# An antibody Fv against a ParE-like toxin domain

The target was a type II bacterial toxin-antitoxin system ParE-like toxin domain-containing protein from the Terrabacteria group.

Target sequence: MPWRGQAVPRYNKRRKKLPLEVQRALNDVQTAILKDPFVGEKKRGALSSVWVEKFRAQDDQYLVAYEIDEKVQTVTFLDIGQHENFYRDLERYRKTRQSGE

Starting heavy and light chains, each numbered sequentially: VH: EVQLVESGGGLVQPGGSLRLSCATSGFTFSDDFMSWVRQAPGKGLVWIGEVGTDGSYTNYTPSLKDQFTISRDNAKNTLYLQMNSLRAEDTAVYYCTRVPPWMEPPGSFALDYWGQGTLVTVSS VL: DIQMTQSPSSLSASVGDRVTITCRASQDIDENLNWYQQKPGKAPKLLIYYADYLQSGVPSRFSGSGSGTDFTFTISSLQPEDIATYYCQQSYNFLFTFGQGTKLEIK

Folding the sequences together gives this model.
């Protein structure tokens, strides 16, 4: 039975910029995550609250970052992008938000 | 065609209890979160609470949580509201509502379908 | 919890008028704001979700805009059947709250 899903504006903006075929593949990945969010890889360090799922589309690897809130059975999608610099960009973004900026 | 039909409303004395039902059809009931909303005569809408897809998660407006219990029976496609220790201020129309777990754009959700409501009157 | 404040509480307008209703959240809720119409004696009906997305089957004269704390609902050309009370509702957190409502009457 599916979990409830939501997304931050950063995720939605980046999703819109993807090729349509990648967006279609992403829709399937989002559905699978909502069915069982714990199949992704839980990250460590500065991203310790973040889960990541990988998928391929158009011969490229993409990553989906999300958080799980068990108290409300909700998944929050945080970011979508290609492997190059994905983790560094997400770390920088979240560090800025945590410092109140 | 999505349908939500509330029943079980009526006149009840203060201190009494009542269980409302909401029969659903036209969608896969077990795929959606469900909510109850009430409206006192001439007043605005007040969210009571919600239940997750398998019934294990519930959440309530804090001032109402000791008085109301939301449950569901997915085999019967039915949502329930148990109301206890009723008072005059609980007089209202009670609405069953659906909350899909996913809407487009990704991560948006709303109370997309509402029943007709059932009136509960707590006599003074 | 998140308080939702609508303005005005009531208004009267003529058929064909442009009508604007505002909704203010007590904190930033991004675009997580829905609008409902409740005609007299009827259940509420979802019109707009995620600030500006029109629900299926809703006439295009209805629209929404805004983000953060300030949101606007607009009827571009008021029709007689639009007599109703309109509610905003935040979907940002999981203690959903409604505005107090705006009653719309036709002159």
């Amino acid at each position: 039975m599916p979990w409830r899903g939501q997304a931050v504006p950063r995720y939605n903006k980046r999703r819109k910029k993807l090729p349509l075929e990648v967006q279609r593949a992403l829709n399937d990945v989002q559905t699978a995550i909502l069915k069982d969010p714990f199949v992704g890889e839980k990250k460590r360090g500065a991203l310790s609250s973040v889960w990541v799922e990988k998928f391929r589309a158009q011969d490229d690897q993409y990553l989906v970052a999300y958080e799980i809130d068990e108290k409300v059975q909700t998944v929050t999608f945080l970011d979508i992008g290609q492997h190059e610099n994905f983790y560094r960009d997400l770390e920088r973004y979240r560090k800025t938000r945590q410092s109140g900026e | 065609e999505v349908q939500l039909v509330e029943s079980g409303g009526g006149l009840v004395q203060p201190g009494g209890s009542l269980r409302l039902s909401c029969a659903t059809s036209g969608f896969t009931f077990s795929d959606d979160f469900m909510s109850w909303v009430r409206q006192a005569p001439g007043k605005g809408l007040v969210w009571i609470g919600e239940v997750g897809t398998d019934g294990s998660y519930t959440n309530y407006t804090p001032s109402l949580k000791d008085q109301f219990t939301i449950s569901r029976d997915n085999a019967k496609n039915t949502l329930y509201l148990q109301m206890n220790s009723l008072r005059a201020e609980d007089t209202a129309v009670y609405y069953c509502t659906r909350v899909p777990p996913w809407m487009e754009p990704p991560g948006s959700f709303a109370l997309d379908y509402w029943g007709q409501g059932t009136l509960v009157t707590v006599s003074s | 919890d998140i308080q939702m404040t609508q303005s005005p509480s009531s208004l009267s307008a003529s058929v064909g008028d442009r009508v604007t209703i505002t909704c203010r959240a007590s904190q930033d809720i991004d675009e997580n704001l829905n609008w409902y119409q409740q005609k007299p004696g009827k259940a509420p009906k979802l019109l707009i979700y995620y600030a500006d997305y029109l629900q299926s089957g809703v006439p295009s004269r209805f629209s929404g805009s805004g983000s953060g704390t300030d949101f606007t609902f607009t009827i571009s050309s008021l029709q007689p059947e639009d007599i109703a009370t309109y509610y905003c509702q935040q979907s940002y957190n999981f203690l959903f709250t409604f505005g107090q409502g705006t009653k719309l009457e036709i002159k």

Every structure and effect described here was computed, not measured.

## The light-chain edge and the heavy-chain loops

The first variant combined light Glu31Asp in CDR-L1 with light Tyr50Ser in CDR-L2, where neither original residue touched the target consistently. It was predicted to bind about as tightly as the starting sequence, which remained the working design. Light Asp31 only grazed target Asn12 and light Ser50 made no steady contact, suggesting that both positions were peripheral here.

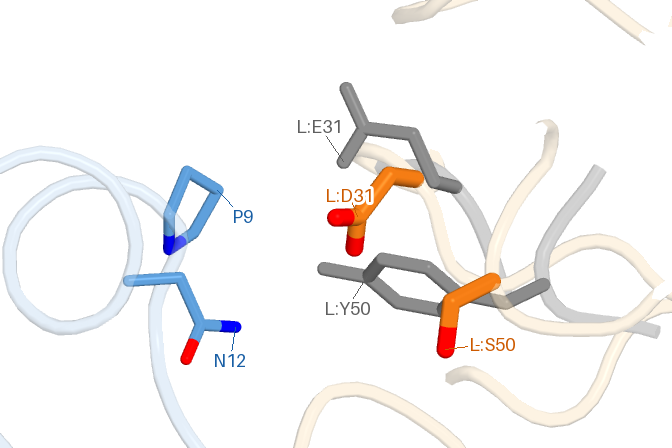
Light Glu31Asp and Tyr50Ser are shown with old side chains in gray, new ones in orange, and target Pro9 and Asn12 in blue. Throughout, dashed lines are the polar contacts of just the one model drawn; the text follows the consensus of the predictions, so the two can differ.

Next came heavy Asp31Asn in CDR-H1 and heavy Tyr57Asn in CDR-H2. The aspartate had brushed target Pro2, while the tyrosine lay against target Lys71, Val72 and Gln73. The pair left predicted binding about the same and was not kept. Heavy Asn31 packed against target Pro2, and heavy Asn57 hydrogen-bonded to the backbone of target Glu70 and Lys71, perhaps offsetting the lost ring.

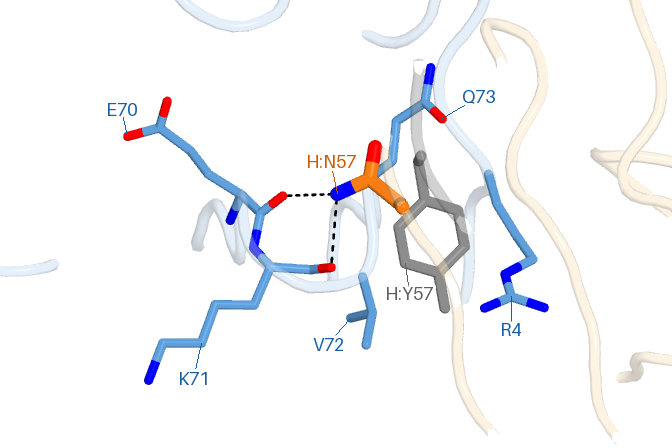
Heavy Tyr57Asn is shown with target Glu70, Lys71, Val72 and Gln73.

Heavy Thr53Pro altered a CDR-H2 residue that touched target Met1 and Pro2 and hydrogen-bonded to the latter's backbone. Heavy Val99Asn accompanied it, at a CDR-H3 position without steady contact. Predicted binding went down. Heavy Asn99 gained a hydrogen bond to target Arg4, but the proline, which cannot donate one, kept only target Met1. Losing the threonine hydroxyl may have outweighed the gain.

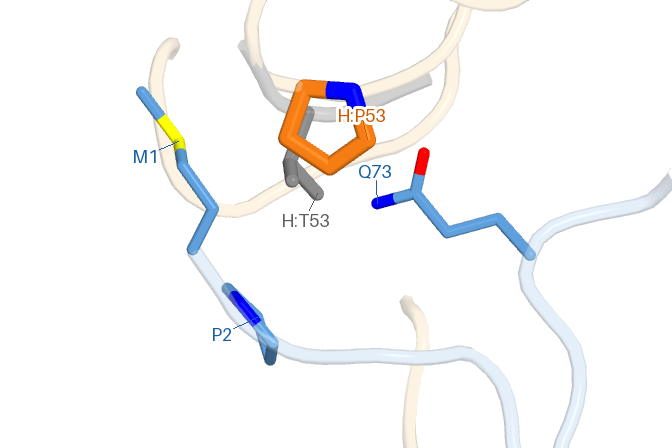
Heavy Thr53Pro is shown with target Met1, Pro2 and Gln73.

## Around target Arg4 and the amino terminus

Heavy Phe33Val and Phe109Tyr changed two rings that rested against target Arg4, the first also meeting target Gln73. With both introduced, predicted affinity fell sharply. No reliable bound arrangement emerged, so the loss of one ring could not be separated from the addition of a hydroxyl to the other.

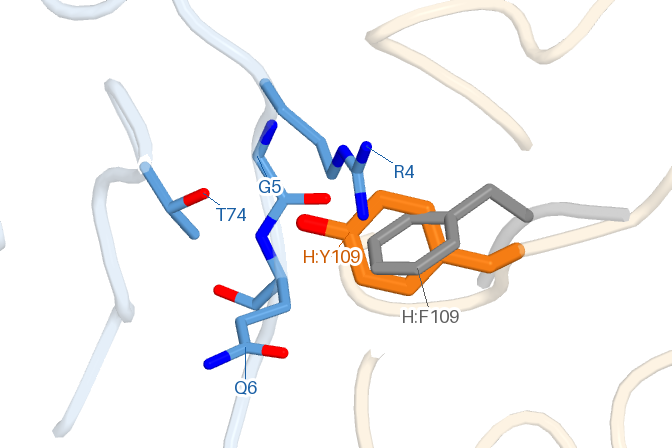
Heavy Phe109Tyr is shown with target Arg4, Gly5 and Gln6.

Heavy Asp31Tyr, at the fringe of target Pro2, was paired with light Phe94Asn, whose original CDR-L3 ring contacted target Arg4 and Val72. For predicted binding, the pair was detrimental. The tyrosine still only grazed target Pro2, while the asparagine hydrogen-bonded to target Arg4 but lost the packing. A small polar group was probably a poor substitute beside the nonpolar valine.

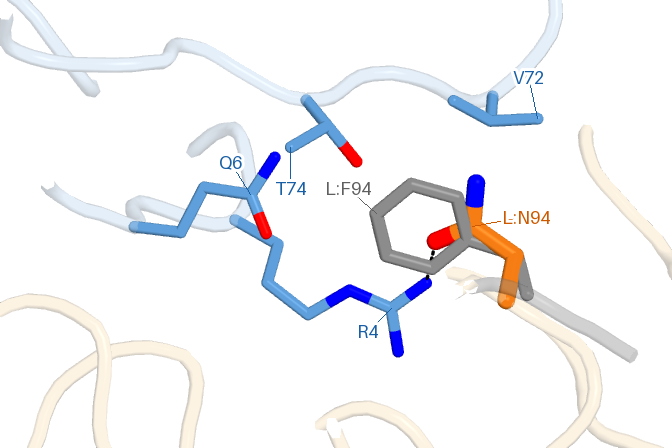
Light Phe94Asn is shown with target Arg4, Gln6, Val72 and Thr74.

Heavy Gly52Glu, heavy Thr53Leu and light Tyr92Gly came together. The glycine had skimmed target Gln73, the threonine had held target Met1 and Pro2, and the tyrosine had no steady contact. This variant was predicted to bind far less tightly than the working design. It could not be placed with confidence, leaving crowding in CDR-H2 as only a possibility.

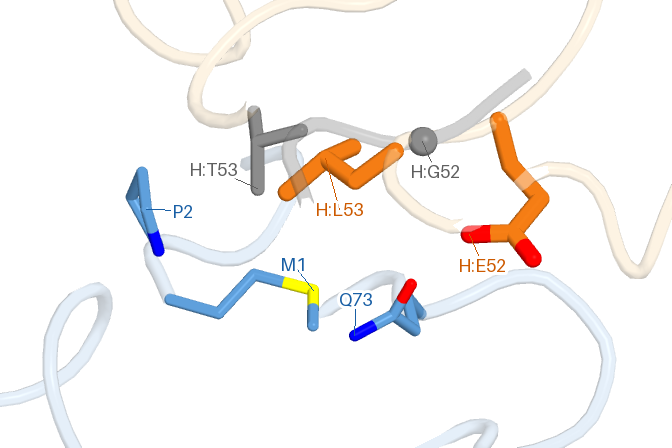
Heavy Thr53Leu and Gly52Glu are shown with target Met1, Pro2 and Gln73.

Heavy Glu104Ala changed a residue just touching target Arg15, while heavy Phe109Arg and light Phe94His replaced two rings against target Arg4. Together they produced weaker predicted binding. Heavy Arg109 put a positive charge beside target Arg4, a likely source of repulsion, and light His94 retained only target Val72. Heavy Trp102 also lost target Gly5 and Phe77, and new packing elsewhere apparently did not compensate.

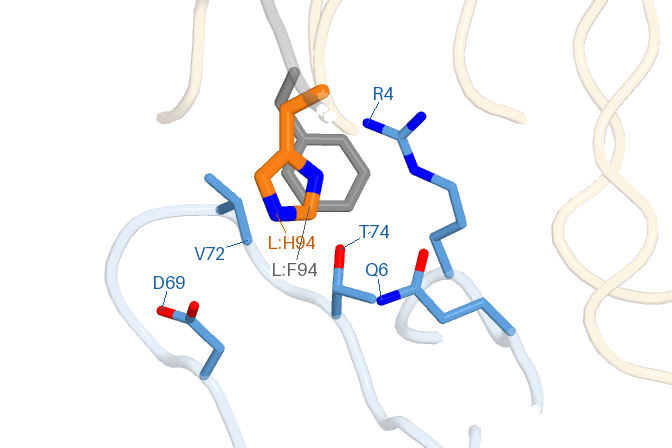
Light Phe94His is shown with target Arg4, Asp69 and Val72.

Heavy Thr53Leu returned with heavy Pro101Glu. The threonine had hydrogen-bonded to the backbone of target Pro2, and the proline's backbone to that of target Gly5. Predicted binding dropped steeply, with no dependable pose. Leucine lacks a hydroxyl, and removing proline may have loosened CDR-H3, but neither explanation was isolated.

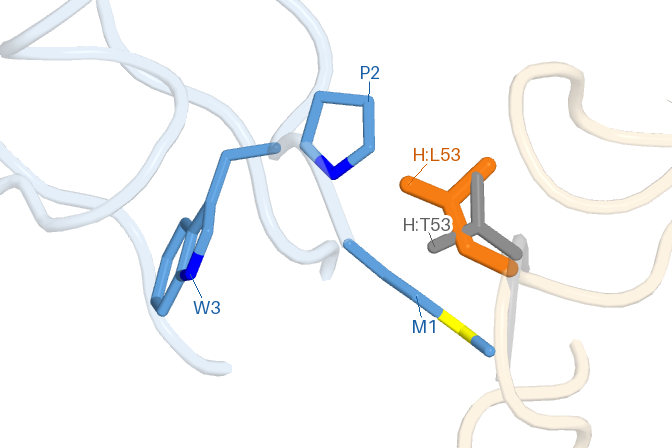
Heavy Thr53Leu is laid onto the earlier design's pose, with target Met1, Pro2 and Trp3.

Heavy Asp31Val, Asp54Met and Trp102Val followed. The aspartates had lain by target Pro2 and Met1, respectively, and the tryptophan had spanned target Gly5, Gln30, Leu34 and Phe77. With these replacements, computed affinity fell greatly. The complex was too uncertain to interpret, though valine seemed unlikely to cover the broad, mostly nonpolar patch that tryptophan had occupied.

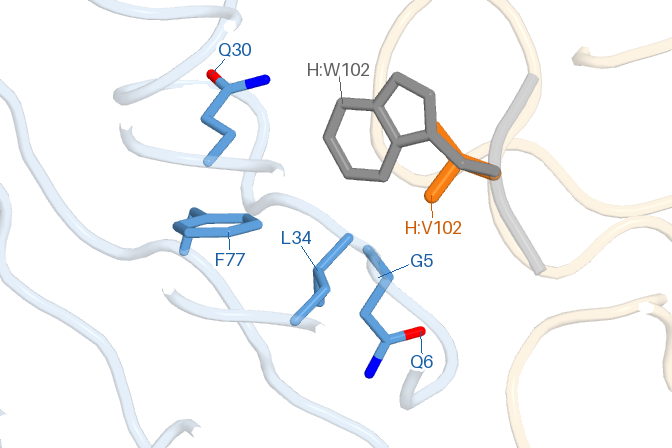
Heavy Trp102Val is shown with target Gly5, Gln30, Leu34 and Phe77.

Heavy Thr53Pro was then combined with heavy Phe109Arg and light Phe94His, changing residues that together touched target Met1, Pro2, Arg4 and Val72. The combination was unfavorable for predicted binding. Its contacts could not be trusted, but the result agreed with the earlier variants carrying these replacements.

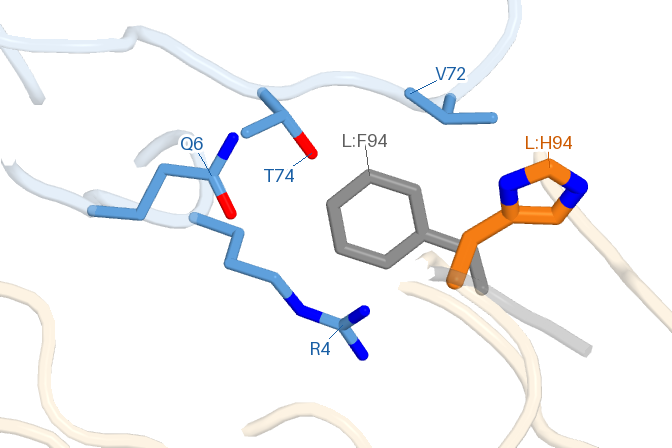
Light Phe94His is shown with target Arg4, Gln6, Val72 and Thr74.

Heavy Tyr57Met and Phe109Leu exchanged rings for nonaromatic hydrophobic side chains. The tyrosine had covered target Lys71 through Gln73, and the phenylalanine target Arg4. This variant was predicted to bind more tightly and became the working design. Heavy Met57 kept target Val72 and Gln73, and heavy Leu109 kept target Arg4. A better fit was plausible, although the contacts alone did not explain the gain.

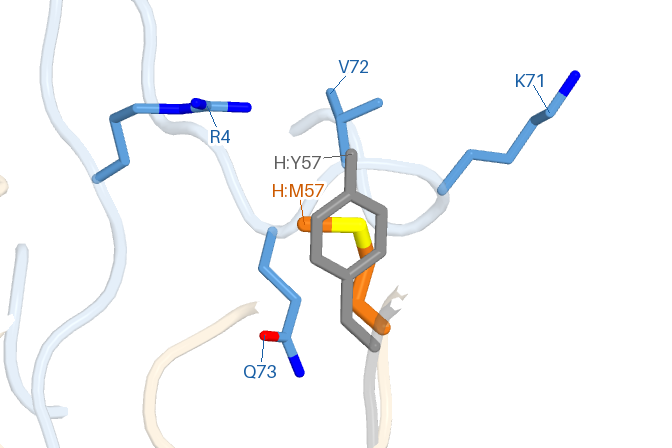
Heavy Tyr57Met is shown with target Lys71, Val72 and Gln73.

## Along the target from Met1 to Lys16

Heavy Thr53Tyr enlarged the residue holding target Met1 and Pro2, while light Asp30Leu replaced one resting against target Pro9. The result was much weaker predicted binding. No convincing pose was found, though a ring may have been too bulky to preserve the threonine's backbone hydrogen bond.

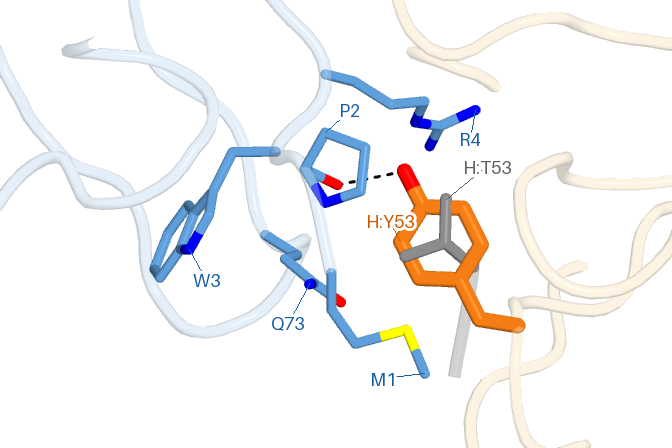
Heavy Thr53Tyr is shown with target Met1, Pro2 and Trp3.

Heavy Thr53Ser removed just a methyl group beside target Met1 and Pro2, and heavy Pro106Arg replaced a CDR-H3 residue lying against target Arg15. Predicted binding went up, and both were carried forward. The serine touched its neighbors only lightly, while the arginine met target Asn12, despite the nearby positive charge of target Lys16.

Heavy Gly107 gained a backbone-to-backbone hydrogen bond with target Ala7, and heavy Trp102 reached target Gln6, although light Phe94 lost target Arg4. Removing the proline may have let the loop settle along the target strand.

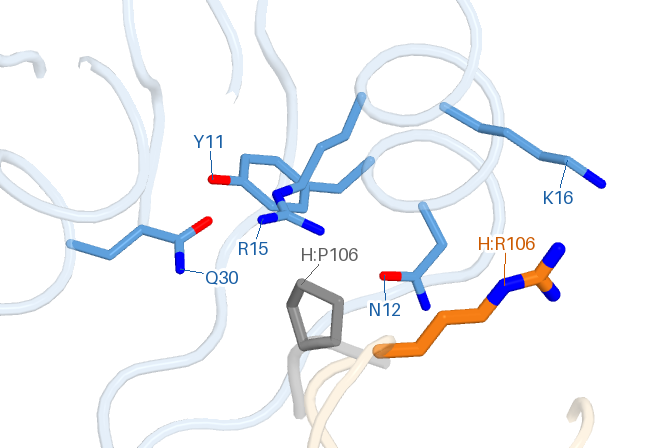
Heavy Pro106Arg is shown with target Asn12, Arg15 and Lys16.

Light Glu31Asp, Asn32Arg and Phe94Tyr came next. The glutamate had grazed target Pro9, the asparagine had no steady partner, and the phenylalanine by now contacted target Gln6, Val72 and Thr74. With these introduced, predicted affinity rose, and all three entered the working design.

Light Tyr94 kept target Val72 and Thr74 while hydrogen-bonding to target Gln6 and Thr76. Light Arg32 also bonded to target Gln6, light Asp31 packed against target Pro9, and the unchanged light Tyr50 bonded to the backbone of target Ala7. Adding polar contacts while retaining a ring probably helped, though no single replacement could be credited.

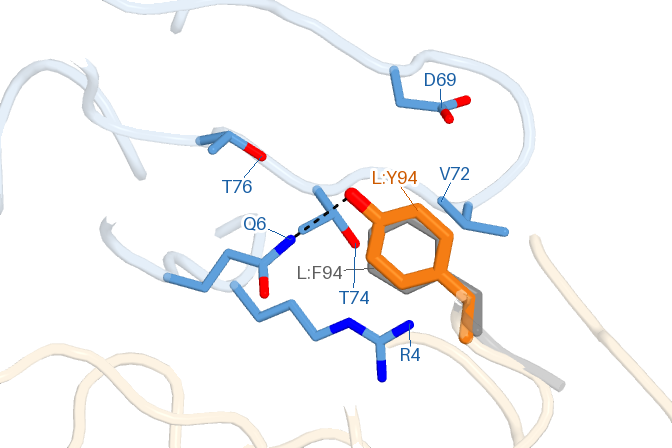
Light Phe94Tyr is shown with target Gln6, Val72, Thr74 and Thr76.

## CDR-H2 and its neighbors

Heavy Ser53Met, Met57Thr and Arg106Asn were tried together. The serine had by then formed a hydrogen bond to the backbone of target Pro2, the methionine covered target Val72 and Gln73, and the arginine met target Asn12. For predicted binding, the set was strongly detrimental. Heavy Met53 packed against target Pro2 and Arg4 without that bond, heavy Thr57 kept only target Val72, and heavy Asn106 merely brushed target Ala7 and Asn12. Further losses at target Met1, Trp3 and Gln73 suggested a wider loosening.

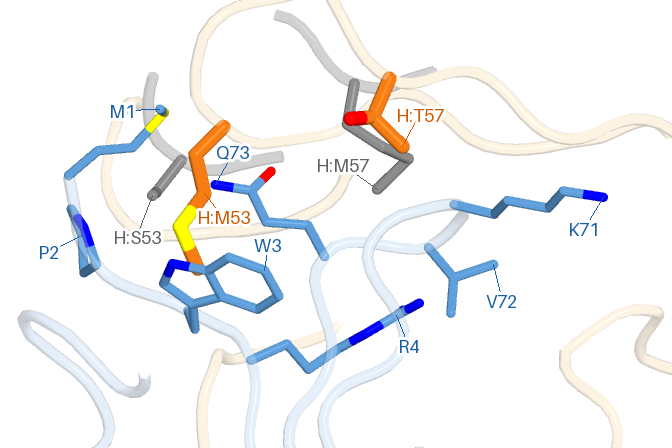
Heavy Ser53Met and Met57Thr are shown with target Pro2, Arg4, Val72 and Gln73.

Heavy Ser53Gly and Pro101Leu changed residues bonded to the backbone of target Pro2 and Gly5, respectively, and light Ser91Lys changed one skimming target Gln6. The variant was predicted to bind far less tightly. Its placement was uncertain, so a missing hydroxyl, an altered loop and an added charge all remained possible causes.

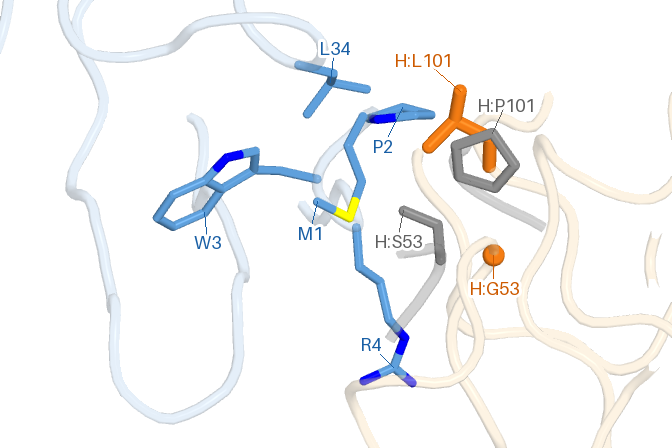
Heavy Pro101Leu and Ser53Gly are shown with target Pro2, Trp3, Arg4 and Leu34.

Heavy Asp31Ile, Phe33Thr and Ser53Trp replaced, respectively, a faint contact with target Pro2, a ring against target Trp3, Arg4 and Gln73, and the hydroxyl bonded to target Pro2. They produced much weaker predicted binding. No reliable structure explained this, but it echoed earlier variants that shrank heavy residue 33 or enlarged heavy residue 53.

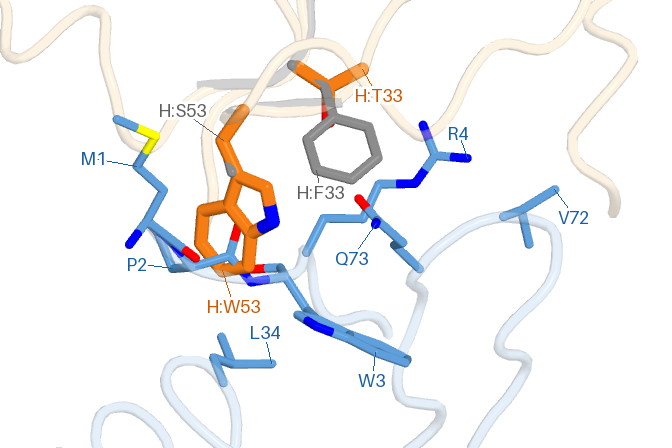
Heavy Ser53Trp and Phe33Thr are laid onto the earlier design's pose, with target Pro2, Trp3, Arg4 and Gln73.

## The whole interface

The best design carried heavy Thr53Ser, Tyr57Met, Pro106Arg and Phe109Leu with light Glu31Asp, Asn32Arg and Phe94Tyr. It was predicted to bind far better than the start, with a confidently modelled interface.

Final sequences: VH: EVQLVESGGGLVQPGGSLRLSCATSGFTFSDDFMSWVRQAPGKGLVWIGEVGSDGSMTNYTPSLKDQFTISRDNAKNTLYLQMNSLRAEDTAVYYCTRVPPWMEPRGSLALDYWGQGTLVTVSS VL: DIQMTQSPSSLSASVGDRVTITCRASQDIDDRLNWYQQKPGKAPKLLIYYADYLQSGVPSRFSGSGSGTDFTFTISSLQPEDIATYYCQQSYNYLFTFGQGTKLEIK

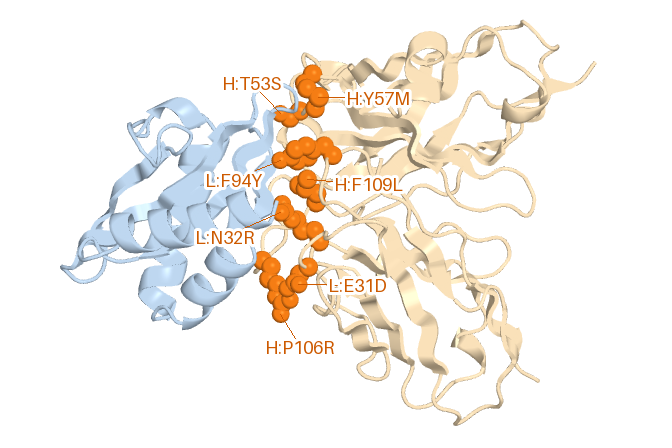
The whole final complex is shown with the target in pale blue, the binder in pale orange and the replaced side chains as orange spheres.

The predictions favored surrounding target Arg4 with a salt bridge from heavy Glu50 and nonpolar packing from heavy Phe33 and Leu109. Along the same strand, they favored backbone hydrogen bonds from heavy Pro101 and Gly107, with the large ring of heavy Trp102 reaching target Gln30 and Phe77, and heavy Arg106 against target Asn12. Heavy Met57 and light Tyr94 covered target Val72, while that tyrosine and light Arg32 supplied hydrogen bonds to target Gln6. Heavy position 53 appeared to prefer a small hydroxyl side chain, serine or threonine.

Because replacements always came in groups, these preferences remained inferences. The predictions argued against bulk or loss of the hydroxyl at heavy 53, positive charge at heavy 109, replacing heavy Pro101, and smaller side chains at heavy 33, heavy 102 or light 94.